# Fitting a minibinder to a helix of methylmalonyl-CoA epimerase

A surface that mixes small nonpolar side chains with charged ones poses a chemical problem. Covering the nonpolar parts is favorable, but it can also strip water from the charges beside them. The site considered here, a helix and its neighboring loops on methylmalonyl-CoA epimerase from Pseudomonadota, is such a surface.

Target sequence: MTKKQRQGQTITQNAHVVVDIHEAMERWMKVMGIGPFFFMEKIELVDIIYRSEPSHLEVVAALAFAGDLQIELIEQKSTEQSIYRDVVPEGKEGFHHINIYPDDFESEIERYTNLGYPIAMTGKVAGSGMRFCFIDTRSVYNCMLELVDNVAGSEMWAAHRQISNEWDGVTDPVRPISL

Starting binder: GERERRRLRRRFLERLRELLEQMQELAERAQRRRRRGDDDEDARDRLRRQFRRALRGVLIVLIKMKYAGLMSPESDGLKERMMELVDQFEAAMR

Modelled complex:
Amino acid sequence: MTKKQRQGQTITQNAHVVVDIHEAMERWMKVMGIGPFFFMEKIELVDIIYRSEPSHLEVVAALAFAGDLQIELIEQKSTEQSIYRDVVPEGKEGFHHINIYPDDFESEIERYTNLGYPIAMTGKVAGSGMRFCFIDTRSVYNCMLELVDNVAGSEMWAAHRQISNEWDGVTDPVRPISL
Amino acid sequence: GERERRRLRRRFLERLRELLEQMQELAERAQRRRRRGDDDEDARDRLRRQFRRALRGVLIVLIKMKYAGLMSPESDGLKERMMELVDQFEAAMR
């Protein structure tokens, strides 16, 4: 008997750590042909807990759609250790995480921790109040797993995907946005 | 020109108001179901999907207005109403 896929298990994003976000957006547009990139230059992250300790994290990020999948590019600006440096050393680039919007944020976190995969980082985006949690799933997925608790946020990205599908391939290839 | 931009802004605003009316009707329906103690999970799921679809429509129009340089105090007010309706709907669906 074949089990059905669990609800809320759609991988929405592949995220990559990069060294220079502007160079990386250009490279991904030229080589993969995706765009426009939605560029998040000002992301205020609050309540950061990294491996059980209060911490500070400053990043810039950019996101484009490869079909239904978000391709996120992330450049860490802060110098502190982080979940990004856990996977990709400073000065290097690499694949970092997959992303899911679970139906029940707390229950899905608990499910992973009961399976033995620890929480690596939690936090919030100040403006939207969007909560996120990184689970250290490197032993099973070879990458981190990000869980995000924001229904409006998932619809916001679905709206951007539809806008991206209408893109002419030329006009305004990098588009600033605020979270 | 400026006349064409004003016409386009007016059409976007009309569409926003239309979608917000849909969101408001769905939020009011959710409140009625909560008051009645209606616990039909399939109906609840359908209502949630309808609300999310209308919300996505509002967001698409707002994004298009932003990138066309057509945001205004009127559209800012409609965005605020969208956020209030999201809060109302989520509260009703708890």

All structures here are models, and their effects on binding are computed, not measured. Each mutant is compared with the baseline, the best design up to that point. Edits are always in the 94-residue binder, and residues numbered above 100 belong to the target.

## Where the two helices meet

The first mutant carries Leu59Phe, in the binder's second helix, and predicted binding is improved. Leucine lies against Glu155 and Met156 of the target helix, while phenylalanine keeps those neighbors and also reaches Ala152. An alanine leaves room above the helix surface, which the broad ring probably fills better. Phe59 joins the baseline.

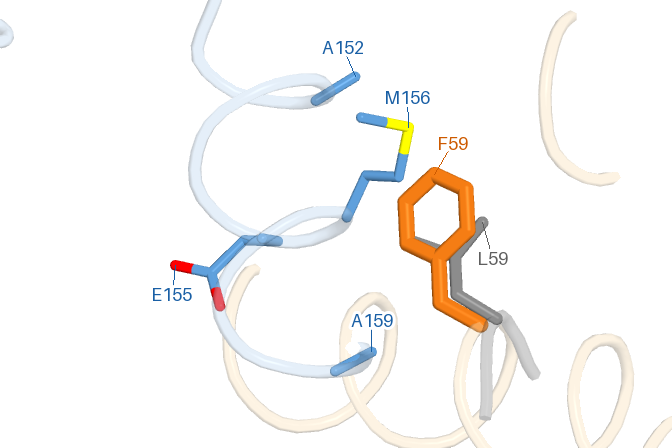
Leu59Phe, with the old side chain in gray, the new one in orange, and target residues Ala152, Glu155, Met156 and Ala159 in blue. These views use one predicted model apiece and draw its polar contacts as dashes; the text goes by what most predictions agree on, which may be fewer bonds.

With Leu55Phe/Phe59Tyr/Ile63Val/Lys64Val, the design is much less likely to bind, by the model. The mutant cannot be placed reliably, so only the old contacts offer clues. Valine cannot replace the salt bridge from Lys64 to target Glu166, and shortening Ile63 may loosen its fit against Ala159, His160 and Ile163. No single edit can be blamed.

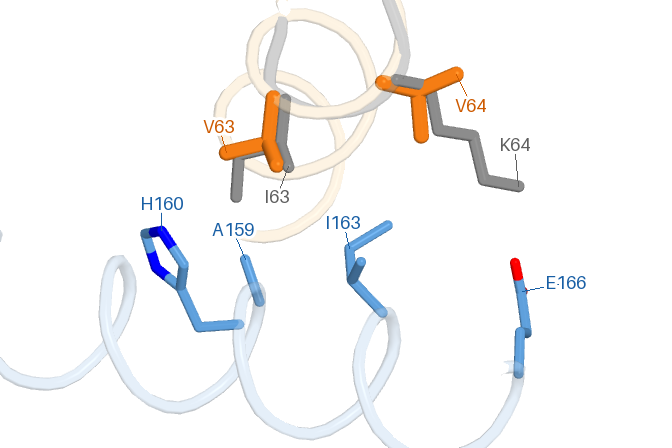
Lys64Val and Ile63Val laid onto the baseline pose, beside target Ala159, His160, Ile163 and Glu166.

Arg52Glu alone sharply reduces predicted binding. Arg52, on the second helix, forms a salt bridge with target Glu155. The new glutamate still lies against that residue, but now the neighboring charges are both negative. Turning attraction into repulsion is the likely cost, and Arg52 stays.

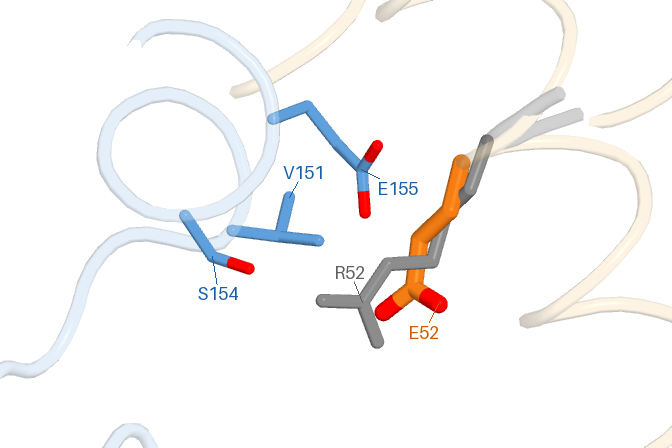
Arg52Glu beside target Val151, Ser154 and Glu155.

Leu47Val/Ile60Val/Met83Tyr makes the design more likely to bind, by the model. Position 47 has no consistent contact before or after, and Val60 touches target Ala159 and Gln162 as isoleucine did. On the binder's third helix, Tyr83 reaches target Ala152, whereas methionine had no regular partner. That added coverage is a plausible explanation, although the edits are not tested separately. All three are carried forward.

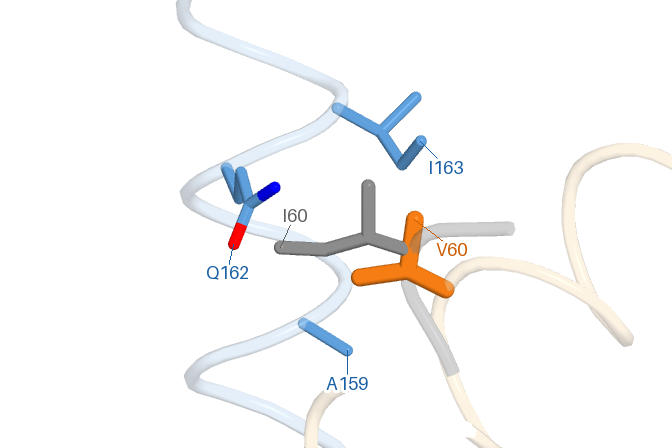
Ile60Val beside target Ala159, Gln162 and Ile163.

## Along the target helix, from Ala152 to Glu166

Predicted binding is greatly reduced for Phe59Leu/Lys64Tyr/Glu90Thr. The edits remove the ring beside target Ala152, the positive charge paired with Glu166, and a third-helix glutamate that touches Val151. No dependable arrangement emerges for this mutant, so the damage could come from any of these places.

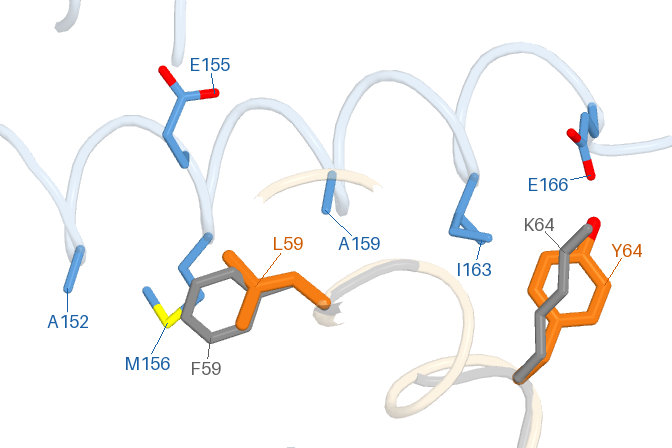
Lys64Tyr and Phe59Leu overlaid on the baseline pose, near target Ala152, Glu155, Met156, Ile163 and Glu166.

The single edit Lys64Pro leaves the design far less likely to bind, by the model, and its position on the target is uncertain. Lysine rests against target Ile163 and offers its charge to Glu166. Proline lacks that reach and charge, and it also lacks the backbone hydrogen that a helix uses for hydrogen bonding. The result may reflect lost contacts, a distorted second helix, or both.

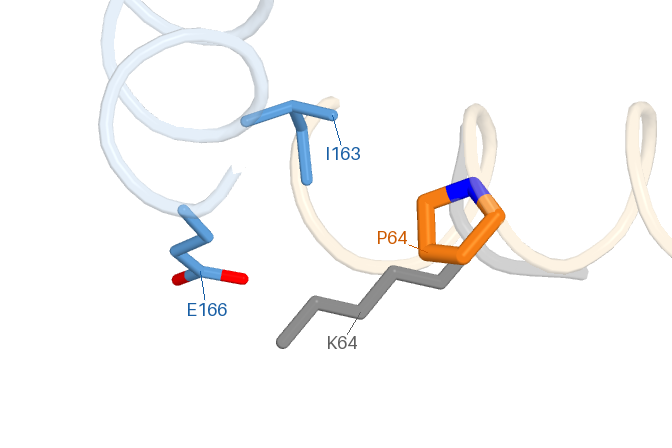
Lys64Pro laid onto the baseline pose, beside target Ile163 and Glu166.

For Phe59Leu by itself, predicted binding is strongly reduced. Leucine retains target Glu155 and Met156 but gives up Ala152, reversing the change seen in the first mutant. Phenylalanine is thus preferred in two different backgrounds, which supports the idea that its extra reach matters. The baseline keeps it.

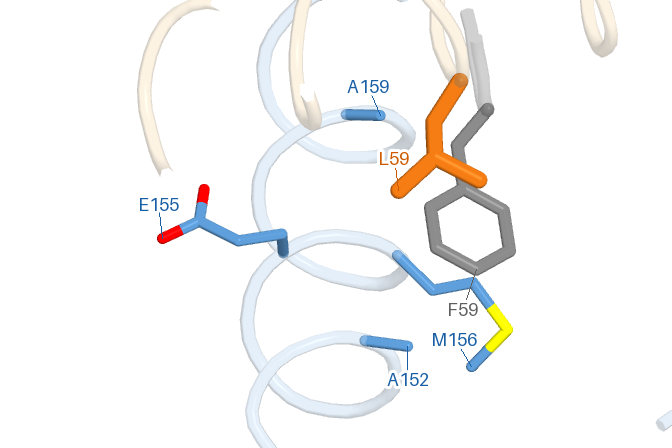
Phe59Leu beside target Ala152, Glu155, Met156 and Ala159.

Arg52Val/Arg56Lys/Ile63Phe/Tyr67Ile is much less likely to bind, by the model, and yields no trustworthy complex. In the baseline, both arginines meet target Glu155, Ile63 sits against Ala159, His160 and Ile163, and Tyr67 touches Arg175. Lysine preserves the charge at 56, but valine removes it at 52, and a ring at 63 may crowd the target helix. These possible costs cannot be separated here.

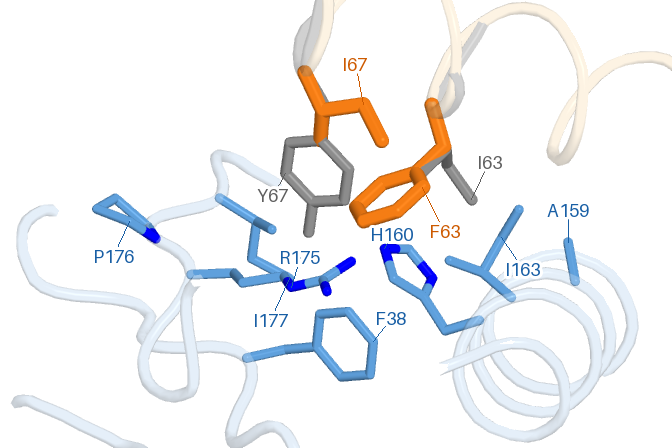
Tyr67Ile and Ile63Phe overlaid on the baseline pose, near the target's Phe38, Ala159, His160, Ile163 and Arg175.

A large reduction in predicted binding follows Arg52Asp/Arg56Tyr/Tyr83Ser/Glu90Gln. The new contacts are unresolved, but the arginines facing target Glu155 become an acid and a neutral ring, which would remove the Arg56 salt bridge and could add repulsion. Serine at 83 is also probably too short to reach target Ala152. The charge argument agrees with the result for Arg52Glu.

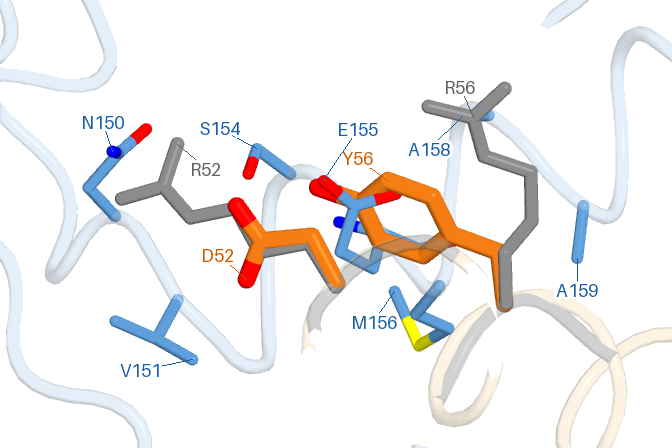
Arg56Tyr and Arg52Asp laid onto the baseline pose, near target Val151, Ser154, Glu155, Ala158 and Ala159.

## The acidic residues and their nonpolar neighbors

Val60Ile/Lys64Arg/Tyr67His/Tyr83Met leaves predicted binding essentially unchanged. Ile60 keeps target Ala159 and Gln162, and Arg64 preserves both the Ile163 contact and the Glu166 salt bridge. His67 stays against Arg175 and adds a hydrogen bond to Asp172. Meanwhile, Met83 loses Ala152 and only grazes Gly127, and binder Leu55 loses contact with Val151. Gains and losses may cancel, or each may be small. The baseline is retained.

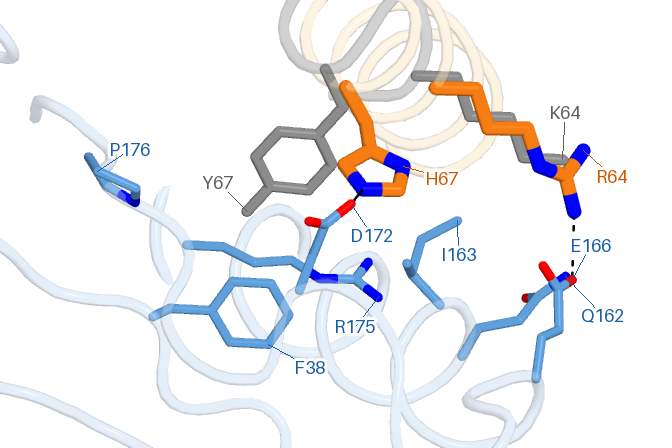
Tyr67His and Lys64Arg beside target Ile163, Glu166, Asp172 and Arg175.

By the model, Arg52Gln/Ile63Val/Lys64Tyr/Lys66Tyr is far less likely to bind. It removes positive charges near target Glu155 and Glu166, trims Ile63, and puts a ring where Lys66 only brushes Ser178. Unlike arginine, tyrosine at 64 cannot maintain the salt bridge. Poorer charge matching is a reasonable guess, though there is no reliable placement to check it against.

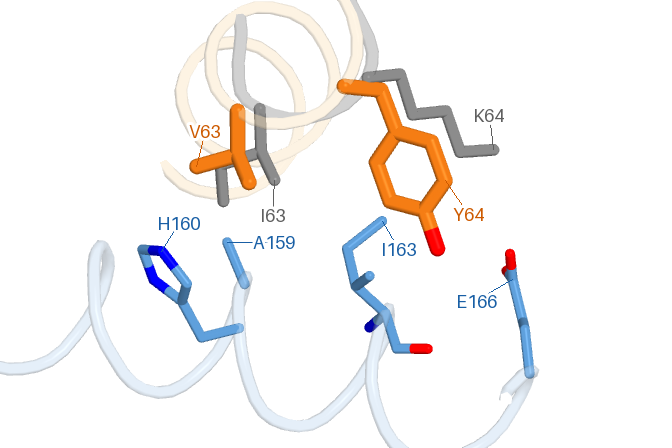
Lys64Tyr and Ile63Val overlaid on the baseline pose, beside target Ala159, His160, Ile163 and Glu166.

Arg56Ala/Ile63Ser/Glu90Ile greatly reduces predicted binding, leaving the complex poorly defined. Arg56 has two jobs in the baseline: it pairs with target Glu155, and its long side chain covers Ala158 and Ala159. Alanine has neither the charge nor the length. Serine at 63 puts a small polar group in a largely nonpolar setting, and the Glu90 contact with target Val151 may also be disturbed.

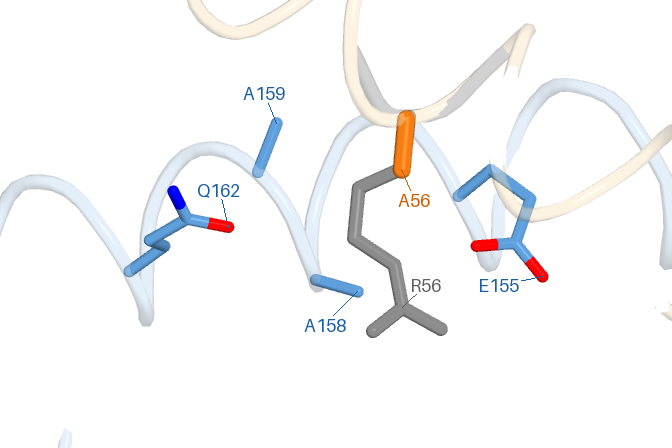
Arg56Ala laid onto the baseline pose, beside target Glu155, Ala158, Ala159 and Gln162.

With Asp76Glu, predicted binding is about the same. This edit lengthens a third-helix side chain while keeping its charge. Neither version makes lasting contact with the target, so a neutral result is unsurprising. Asp76 remains.

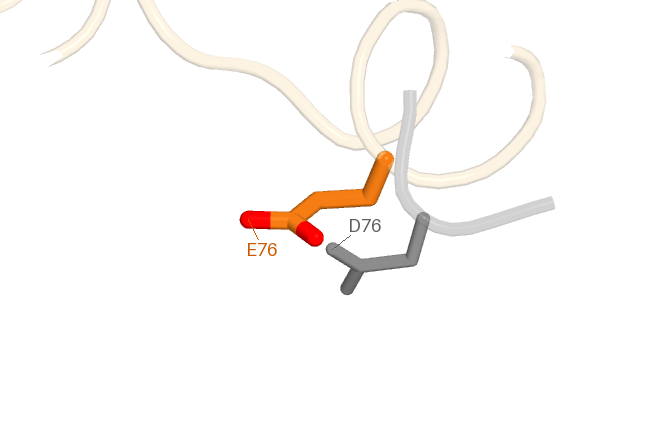
Asp76Glu, with no target residue close enough to be drawn.

The mutant Arg52Glu/Arg56Ala/Phe59Ile/Glu90Asp has much reduced predicted binding and no settled position on the target. It includes the charge reversal that was costly alone, removes the Arg56 salt bridge to target Glu155, and takes away the ring over Ala152 and Met156. Those changes could readily explain the result, so it says little about shortening Glu90.

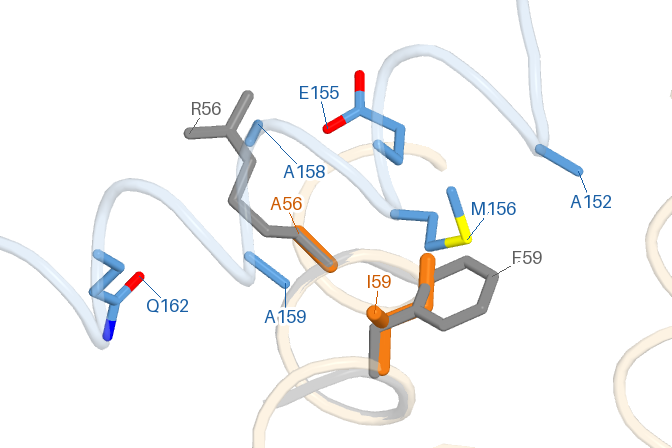
Arg56Ala and Phe59Ile overlaid on the baseline pose, near target Ala152, Glu155, Met156, Ala158 and Ala159.

## The start of the target helix and the flanking loops

Leu55Lys/Val60Leu/Tyr83Ser makes binding far less likely, by the model. In the baseline, Leu55 covers target Val151 and Glu155, Val60 meets Ala159 and Gln162, and Tyr83 touches Ala152. A lysine near Glu155 might seem attractive, but any benefit may be outweighed by lost nonpolar coverage or an awkward leucine at 60. The mutant's geometry is too uncertain to decide.

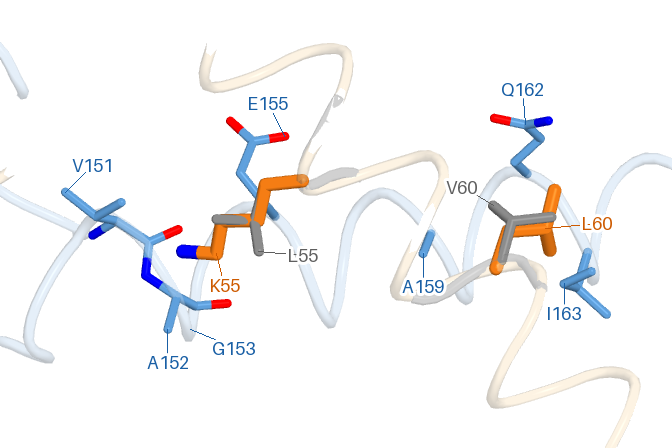
Val60Leu and Leu55Lys laid onto the baseline pose, near target Val151, Ala152, Glu155, Ala159 and Gln162.

For Arg6Glu/Leu26Ala/Gln50Arg/Lys66Gln, predicted binding is improved. Positions 6 and 26 in the first helix and 50 in the second have no persistent target contact in either form. Where Lys66 only brushed the target loop at Ser178, Gln66 lies against Ile177 and Ser178 and hydrogen-bonds to the serine's side chain and backbone. Its amide can both donate and accept hydrogen bonds, which probably suits this loop.

Elsewhere, binder Val60 gains contact with target Ile163, Glu90 reaches Asn150, and Arg56 is no longer close to the like-charged Arg161. Gln66 offers the most visible explanation, but the other edits may contribute indirectly. All four enter the baseline.

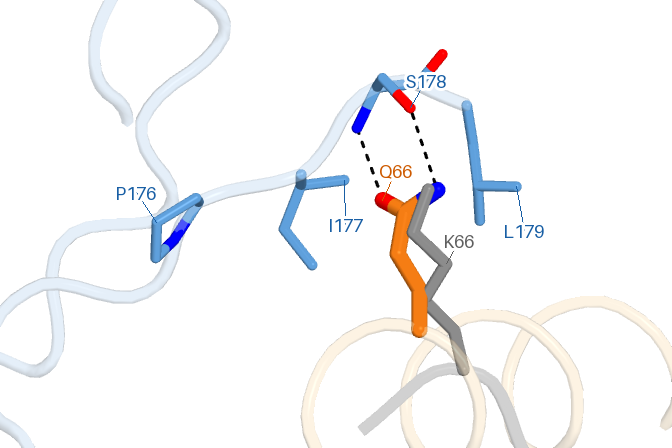
Lys66Gln beside target Pro176, Ile177, Ser178 and Leu179.

Arg52Trp/Arg56Leu/Lys79Arg sharply reduces predicted binding. In this baseline, both arginines form salt bridges with target Glu155, and Arg52 also hydrogen-bonds to Ser154, while Lys79 only skims Ser178 and Leu179. The mutant has no reliable bound arrangement, but tryptophan and leucine would surround the glutamate without balancing its charge, a likely penalty. These edits are not kept.

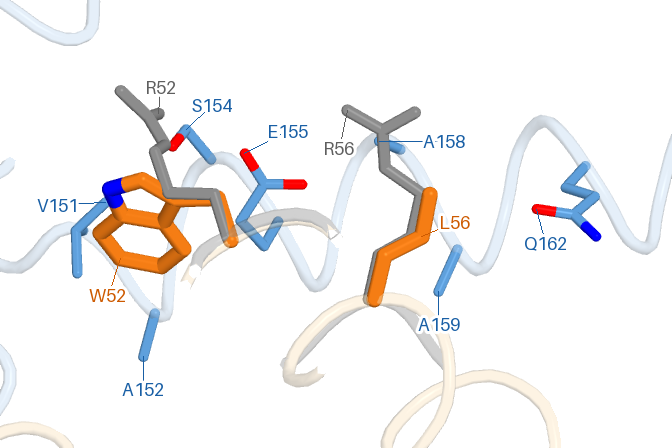
Arg52Trp and Arg56Leu overlaid on the baseline pose, near target Val151, Ser154, Glu155, Ala158 and Ala159.

## The interface as a whole

The best design carries Arg6Glu/Leu26Ala/Leu47Val/Gln50Arg/Leu59Phe/Ile60Val/Lys66Gln/Met83Tyr, and its predicted binding is greatly improved over the start.

Final binder: GERERERLRRRFLERLRELLEQMQEAAERAQRRRRRGDDDEDARDRVRRRFRRALRGVFVVLIKMQYAGLMSPESDGLKERMYELVDQFEAAMR

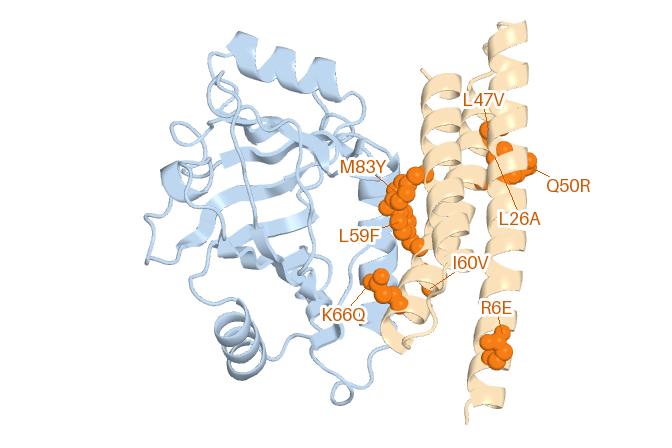
The final complex, with the target in pale blue, the binder in pale orange, and side chains that differ from the start as orange spheres.

The predictions favor a binder helix with a nonpolar middle and positive charges on either side. In the middle, phenylalanine at 59 is clearly preferred to leucine over target Ala152 and Met156, with aliphatic side chains at 55, 60 and 63 covering the surrounding surface. Arg52 and Arg56 pair with target Glu155, and lysine at 64, or apparently arginine, pairs with Glu166.

At the edges, the favored design offers hydrogen-bonding groups: Gln66 to target Ser178, Tyr67 to Asp172, and Glu90 to the backbone of Val151. In this final model, Tyr83 rests against target Ser128, while Val86 covers Ala152. Support for these edge positions is less direct, since none is edited alone.

The predictions argue most clearly against an acid at 52, leucine at 59 and proline at 64. The combined edits also suggest avoiding uncharged replacements opposite the target's glutamates, and small polar or charged groups in place of the nonpolar middle.